# Editing a nanobody against a Selenomonadaceae head-tail adaptor protein

Target, the head-tail adaptor protein: MIIGKLNHRVTLLQYTVVSEDVGFGPQKDWAEVATVWAQVHAPKFQAVAAVGSGDAVIITQGITIRKREDVNKGWRVRLDGRLYNILHVDSSKPAQLTLTTKPVEVDT

Starting nanobody, numbered sequentially like the target: QVQLVESGGGSVQAGGSLRLSCAASGVTLSIVRMGWFRQAPGKQREFVAAILGFSGSTYYADSVKGRFTITRDNAKNTMYLQMDSLKPEDTAVYYCNAQRFTYSRKKESYWGQGTQVTVSS

A model of the two together, with the target as the first chain:
């Protein structure tokens, strides 16, 4: 891990049970788990081969944090006020996790 | 230190309206489930309404659906309960409650002091 490159703060979020009220069962919502130092990588552009002849491009955001055992695909990261879905967690290196993320799309 | 302060209680005739407020400090409404509970004399405290922290999703006890509306103002860190079409059966002390689960799954729950609502026929 390159220590000098962990220069952003990010918040990790999990979709989990946040309340249990009698008669309503468990209620799920996004919960903040931790705020940690992170390295933010340059965006990567990936072509989507399954989309017809007019190729689509997916933009992913790589985020590296110190190794932890709890972060999974489907969690979210908040970075600079924006939310990102975690698509993949690379735990192959001993001291770090690298998260492949995609911005959460906002419907209005 | 978490503090919840209710206000807006009072006396009203049946069919009338009241709006309760819960001002919070030491906790941010967007990260906790906020709720209203009530307790009439000689009865157990019962759930009234809740609003989830992140999503803002709401849910209500059957006895108040269609008459009560829970809302919040995150900028003022304040939750509200609009109570319409009030019935004498709504007479109770109303309590603001904040609930969250810690990372270790420990439930944390905080209560306000309560505000009296009295509905006369």

All structures here are computed, and every binding outcome is a prediction drawn from them rather than a measurement.

## Candidate 1

With p.Ile31Val and p.Arg105Tyr, predicted affinity is much lower than for the starting design. In CDR1, Ile31 rested against target Glu32, while Arg105 in CDR3 only grazed target Thr16 and Val17. The variant has no reliable binding pose, and neither edit can be blamed individually.

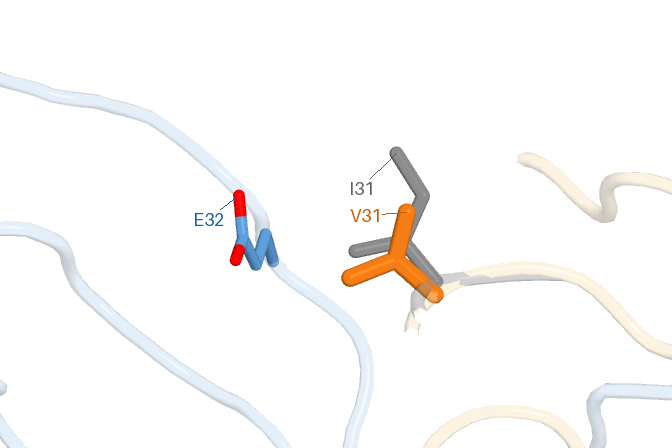
p.Ile31Val overlaid on the earlier pose near target Glu32, with the old side chain gray, the new one orange and target residues blue. In every panel, a dashed line is a polar contact in that particular model; only those that persist from model to model count as bonds in the text.

## Candidate 2

The edit p.Phe54Tyr is predicted to be very harmful. Phe54, in CDR2, lay against target Trp30 and Leu83 and made a backbone hydrogen bond to Asp29. Adding just a hydroxyl leaves the docking uncertain, which suggests that this greasy patch has little room for a polar tip.

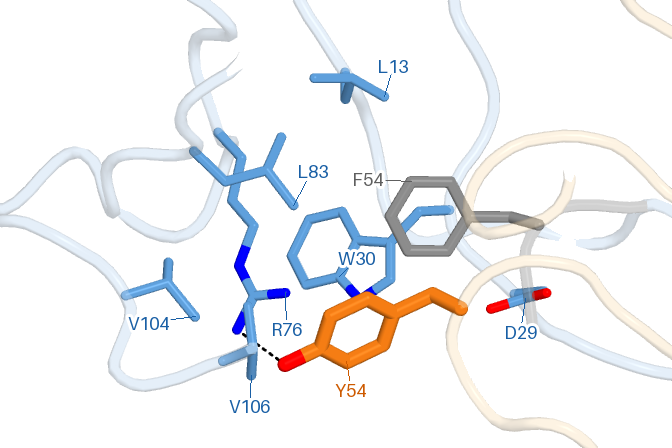
p.Phe54Tyr with target Leu13, Asp29, Trp30, Arg76 and Leu83.

## Candidate 3

Combining p.Ser55Gly, p.Tyr59Arg and p.Tyr103Arg, predicted affinity decreases sharply. All three original side chains made hydrogen bonds: Ser55 to target Asp29, Tyr59 to target Ser19 and Asp21, and Tyr103 to target Asp70. Tyr59 also lay against target Phe24. No dependable pose emerges to show which change matters most.

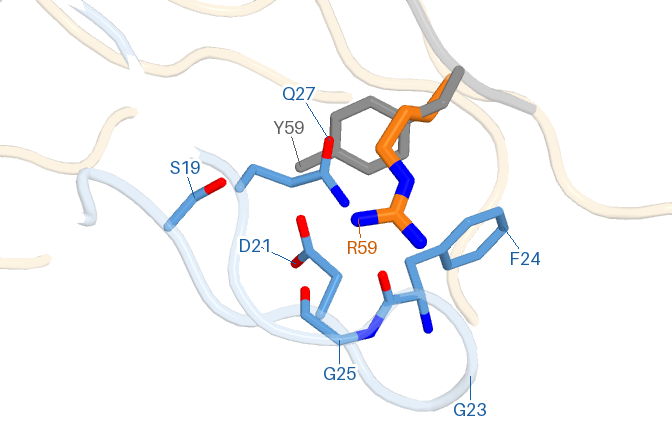
p.Tyr59Arg overlaid on the earlier pose, with target Ser19, Asp21, Phe24 and Gln27.

## Candidate 4

With p.Gly53Ser, predicted affinity is higher, and this becomes the running best. Serine in this CDR2 position only brushes target Asp29, as glycine did. Elsewhere, binder Leu29 gains contact with target Glu32 and Ala34, and binder Val32 with target Val18. Binder Leu52 leaves target Gln27, and Tyr59 loses its hydrogen bonds to target Ser19 and Asp21. Perhaps the less flexible serine reseats the loops.

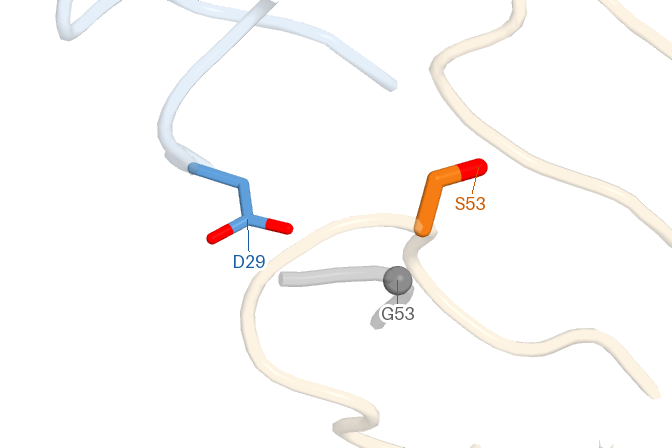
p.Gly53Ser beside target Asp29.

## Candidate 5

Together, p.Ser30Thr, p.Tyr59Val and p.Arg105Tyr are predicted to be strongly harmful. Binder Ser30 hardly met the target, but Tyr59 covered target Phe24 and hydrogen-bonded to Gln27, while binder Arg105 bonded to target Gln14 and touched Val33. Losing either long side chain could explain why the variant cannot be placed reliably.

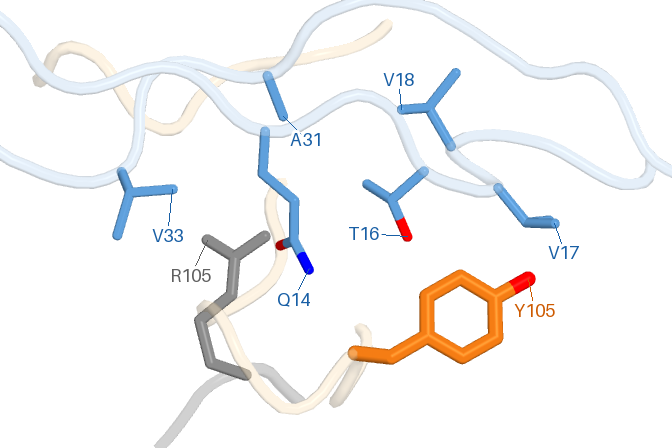
p.Arg105Tyr overlaid on the earlier pose, with target Gln14, Thr16, Val17 and Val33.

## Candidate 6

Predicted affinity decreases with p.Phe101Tyr and p.Arg105Phe. In CDR3, Tyr101 keeps phenylalanine's contacts with target Thr16 and Ala31 and adds a hydrogen bond to Gln14. Phe105, however, loses arginine's hold on target Gln14 and Val33, and binder Tyr59 loses its bond to target Gln27. The gains apparently fail to cover the losses.

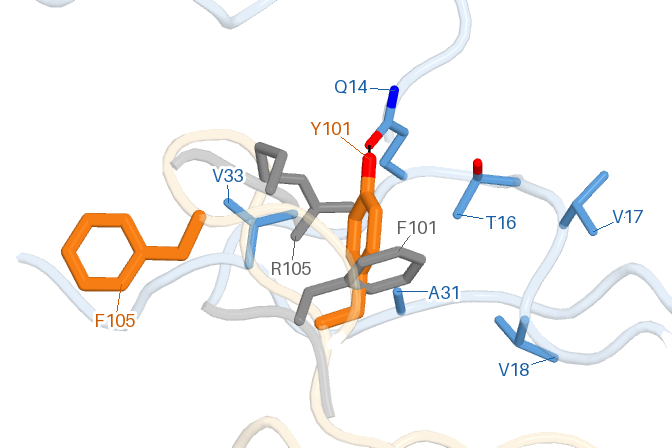
p.Phe101Tyr and p.Arg105Phe with target Gln14, Thr16, Ala31 and Val33.

## Candidate 7

The trio p.Leu29Ser, p.Gln99Arg and p.Lys106Thr is predicted to be helpful, and all three join the running best. Arg99 in CDR3 hydrogen-bonds to target Ser19, which glutamine only skimmed. Ser29 gives up most of leucine's contact with target Glu32 and Ala34, and binder position 106 stays off the interface. Binder Arg33 also gains a bond to target Ser19, and binder Phe54 regains target Leu83. Arginine's reach may help, though no edit is isolated.

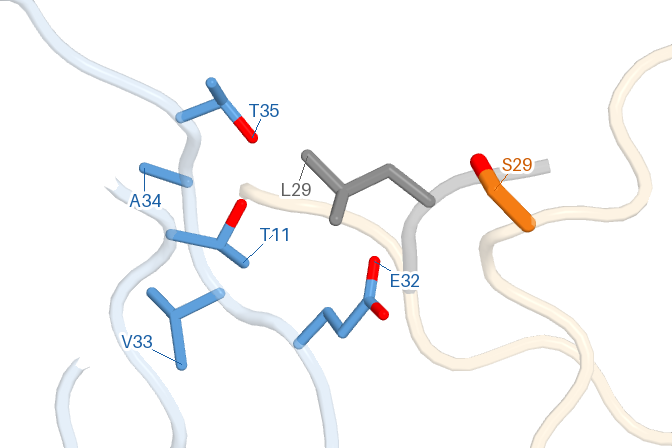
p.Leu29Ser with target Glu32, Val33 and Ala34.

## Candidate 8

After p.Leu52Ala, predicted affinity is far lower. Leu52, in CDR2, filled the space against target Val18 and Asp29. Alanine's methyl group is probably too short to do so, and the model finds no convincing complex.

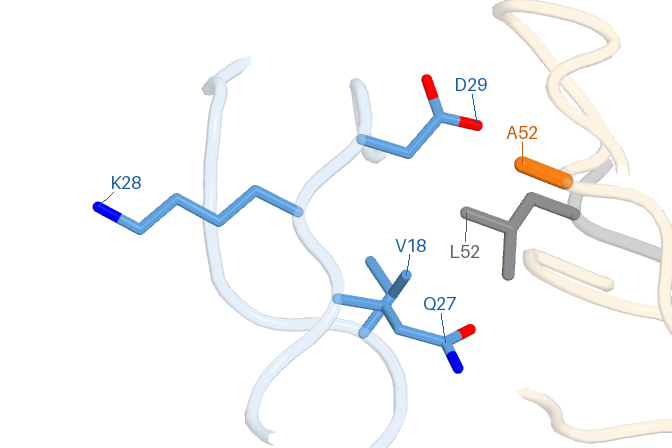
p.Leu52Ala with target Val18, Gln27, Lys28 and Asp29.

## Candidate 9

The pair p.Val32Leu and p.Arg105Phe is predicted to be harmful. Leu32 in CDR1 meets target Val18 and Ala31 as valine did, while Phe105 loses arginine's faint contact with target Gln14. Binder Phe101 leaves target Thr16 and Ala31, and binder Tyr103 leaves target Val33. The bulkier leucine may displace CDR3, but the edit at 105 could also be responsible.

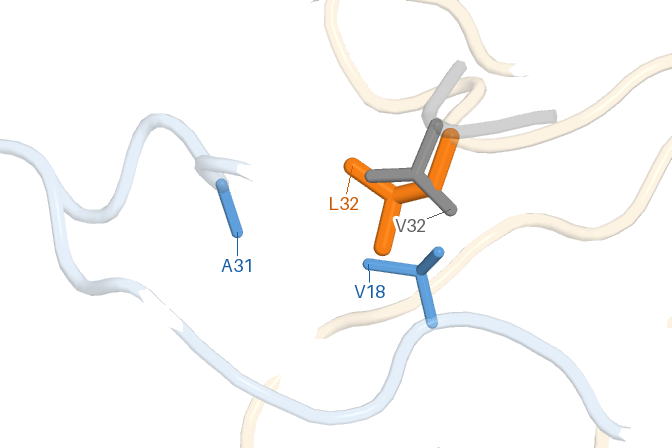
p.Val32Leu with target Val18 and Ala31.

## Candidate 10

Predicted affinity decreases greatly with p.Phe54Gly. The backbone hydrogen bond to target Asp29 survives, but the ring's contacts with target Leu13, Trp30 and Leu83 vanish, and binder Ser55 loses its side-chain bond to Asp29. Backbone pairing alone seems insufficient here.

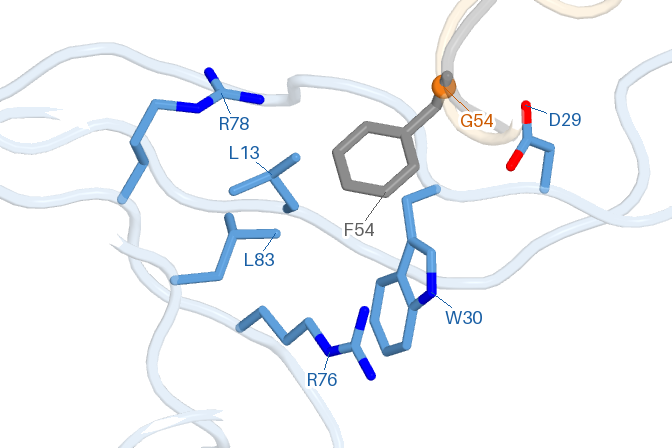
p.Phe54Gly with target Leu13, Asp29, Trp30 and Leu83.

## Candidate 11

The edit p.Lys107His is predicted to be harmless but no improvement, so it is not kept. Lysine in this CDR3 position scarcely reached target Val17; histidine bonds to its backbone and leans on target Val18. Binder Arg99 adds a bond to that Val18 backbone. The contacts do not explain why these additions bring no benefit.

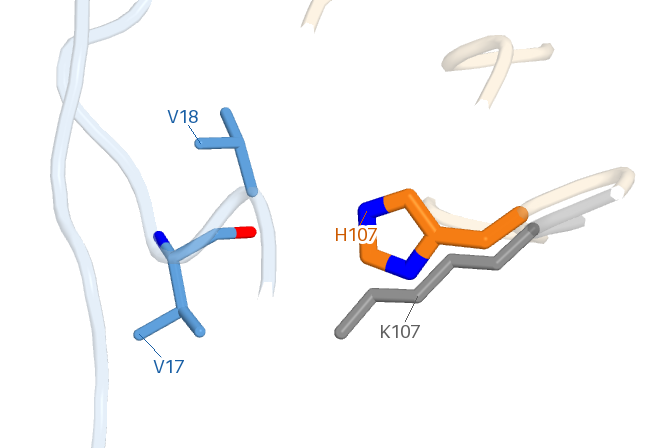
p.Lys107His with target Val17 and Val18.

## Candidate 12

With p.Tyr103Phe, predicted affinity is essentially unchanged, and tyrosine stays. Tyr103 lay against target Val33 and Arg68 and hydrogen-bonded to the arginine, whereas phenylalanine merely grazes Val33. That neutral hydrogen bond appears to be worth little.

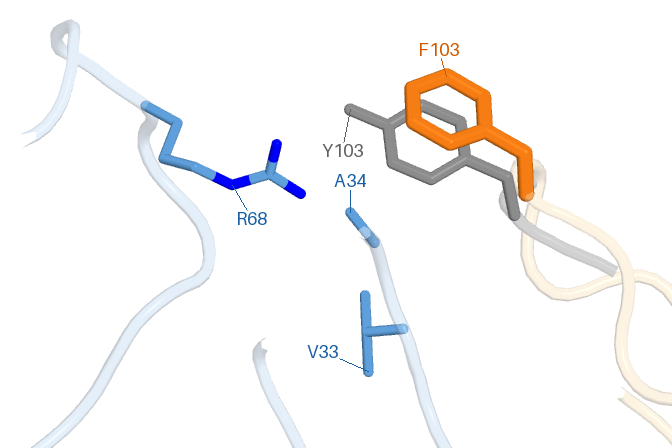
p.Tyr103Phe with target Val33, Ala34 and Arg68.

## Candidate 13

Pairing p.Leu52Phe with p.Tyr103Asn is predicted to be highly harmful. No trustworthy pose remains. A rigid ring may not fit where leucine met target Val18 and Asp29, and asparagine may fall short of target Val33 and Arg68. The two effects cannot be separated.

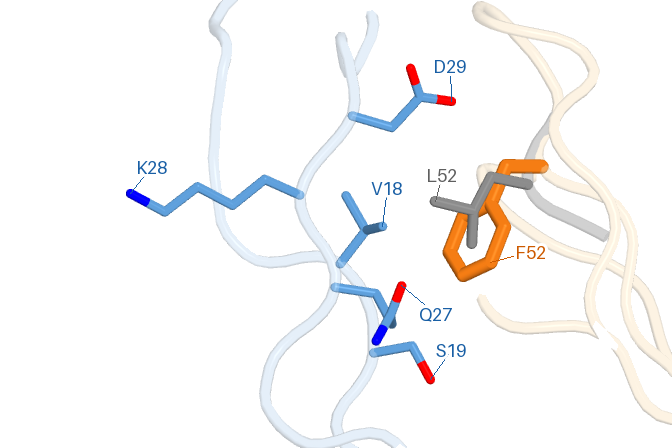
p.Leu52Phe with target Val18, Ser19, Gln27 and Asp29.

## Candidate 14

For p.Arg33Lys, predicted affinity is lower. Lysine preserves this CDR1 residue's salt bridge to target Asp21 and hydrogen bond to Ser19. Yet the binder's framework Phe47 loses contact with target Asp21, and its Leu52 with target Val18. Arginine's broad, flat head may hold the surrounding surfaces together better than charge alone can.

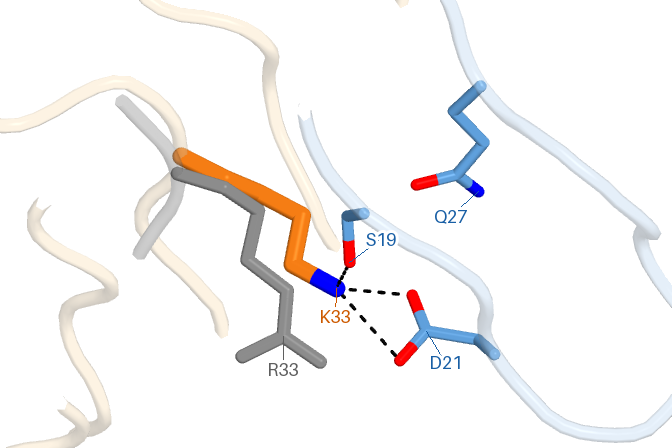
p.Arg33Lys with target Ser19, Asp21 and Gln27.

## Candidate 15

With p.Leu52Asp, predicted affinity decreases steeply and the binding mode becomes uncertain. In leucine's place, a carboxylate would sit against nonpolar target Val18 and face the like charge of target Asp29. As with alanine, the likely problem includes the loss of hydrophobic filling.

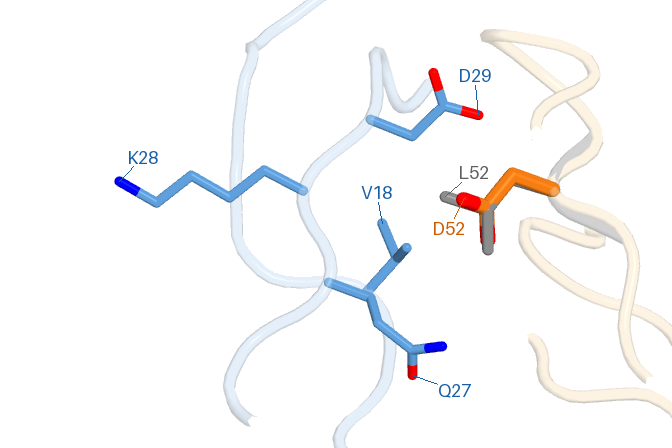
p.Leu52Asp overlaid on the earlier pose, with target Val18, Gln27, Lys28 and Asp29.

## Candidate 16

Predicted affinity holds about level with p.Arg99Trp, which is not carried forward. Tryptophan trades arginine's hydrogen bond to target Ser19 for contact along Val18, Ser19 and Glu20. Binder Tyr59 recovers its bonds to target Ser19 and Asp21, while binder Arg33 loses its bond to Ser19. These exchanges seem to cancel.

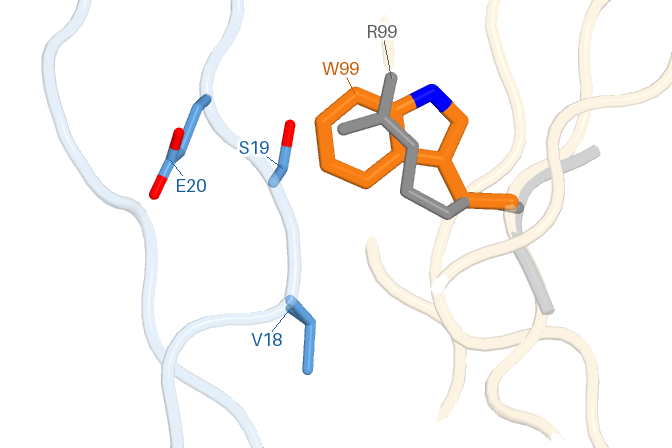
p.Arg99Trp with target Val18, Ser19 and Glu20.

## Candidate 17

The edit p.Val32Lys is predicted to be severely harmful. Lysine still touches target Val18 and Ala31, so the contacts alone do not account for this. Plausibly, a long, charged side chain is costly to bury between those nonpolar residues.

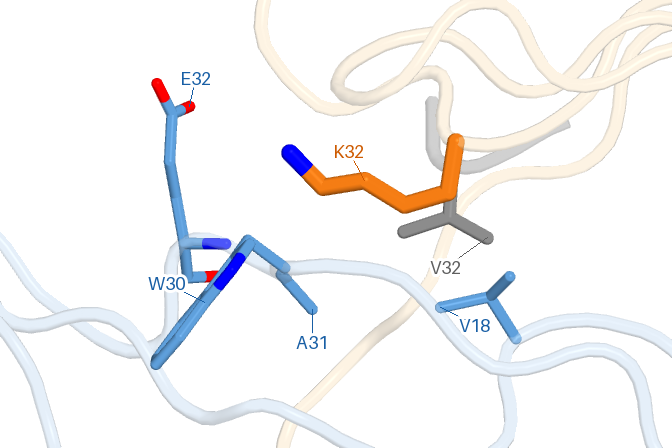
p.Val32Lys with target Val18, Trp30, Ala31 and Glu32.

## Candidate 18

With p.Val32Ser, p.Phe54Met and p.Tyr59Leu, predicted affinity is much lower. Ser32 keeps target Val18 but loses Ala31, and Met54 keeps target Leu13, Trp30 and Asp29 but loses Leu83. Leu59 meets target Phe24 and Gln27 as tyrosine did. Thinner hydrophobic coverage is a reasonable explanation, though the shares are unknown.

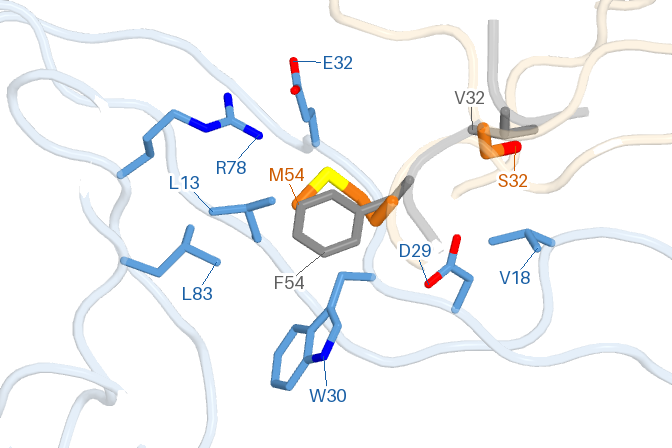
p.Phe54Met and p.Val32Ser with target Leu13, Val18, Trp30 and Leu83.

## Candidate 19

Predicted affinity increases with p.Phe101Leu and p.Tyr103Glu, and both are kept. Glu103 retains contact with target Val33 and replaces tyrosine's hydrogen bond to target Arg68 with a salt bridge. Leu101 touches target Thr16 and Ala31 more lightly than phenylalanine did. The charge pair is the likelier source of the gain, but neither edit appears alone.

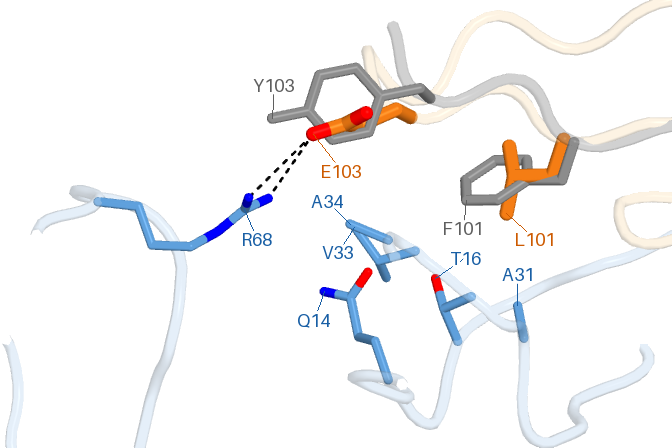
p.Tyr103Glu and p.Phe101Leu with target Thr16, Ala31, Val33 and Arg68.

## What the target wants from a binder

Candidate 19 is the overall best, with a confidently modelled interface and much higher predicted affinity than the start. It carries p.Leu29Ser, p.Gly53Ser, p.Gln99Arg, p.Phe101Leu, p.Tyr103Glu and p.Lys106Thr.

Its sequence: QVQLVESGGGSVQAGGSLRLSCAASGVTSSIVRMGWFRQAPGKQREFVAAILSFSGSTYYADSVKGRFTITRDNAKNTMYLQMDSLKPEDTAVYYCNARRLTESRTKESYWGQGTQVTVSS

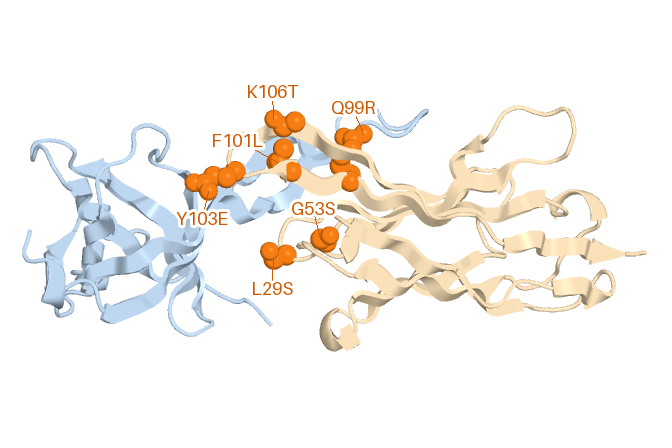
The final complex, target pale blue and binder pale orange, with side chains that differ from the start as orange spheres.

The predictions favor a closely fitted hydrophobic center: binder Phe54 against target Leu13, Trp30 and Leu83, binder Leu52 against target Val18 and Asp29, and a compact binder Val32 against target Val18 and Ala31. Serine is preferred to glycine at binder position 53. Binder Ser55 hydrogen-bonds to target Asp29, and binder Phe47 and Tyr59 cover target Phe24, although these are never varied alone.

Around that center, the models favor complementary charges: binder Arg33, rather than lysine, for target Asp21, and probably binder Glu103 for target Arg68. Binder position 99 accepts arginine or tryptophan along the target strand at Val18 and Ser19. Binder Arg105, which reaches target Gln14, seems worth keeping, though its unfavorable aromatic replacements always come with other edits.

The predictions argue against removing or hydroxylating the binder's ring at 54, shrinking the side chain at 52, and placing aspartate at 52 or lysine at 32.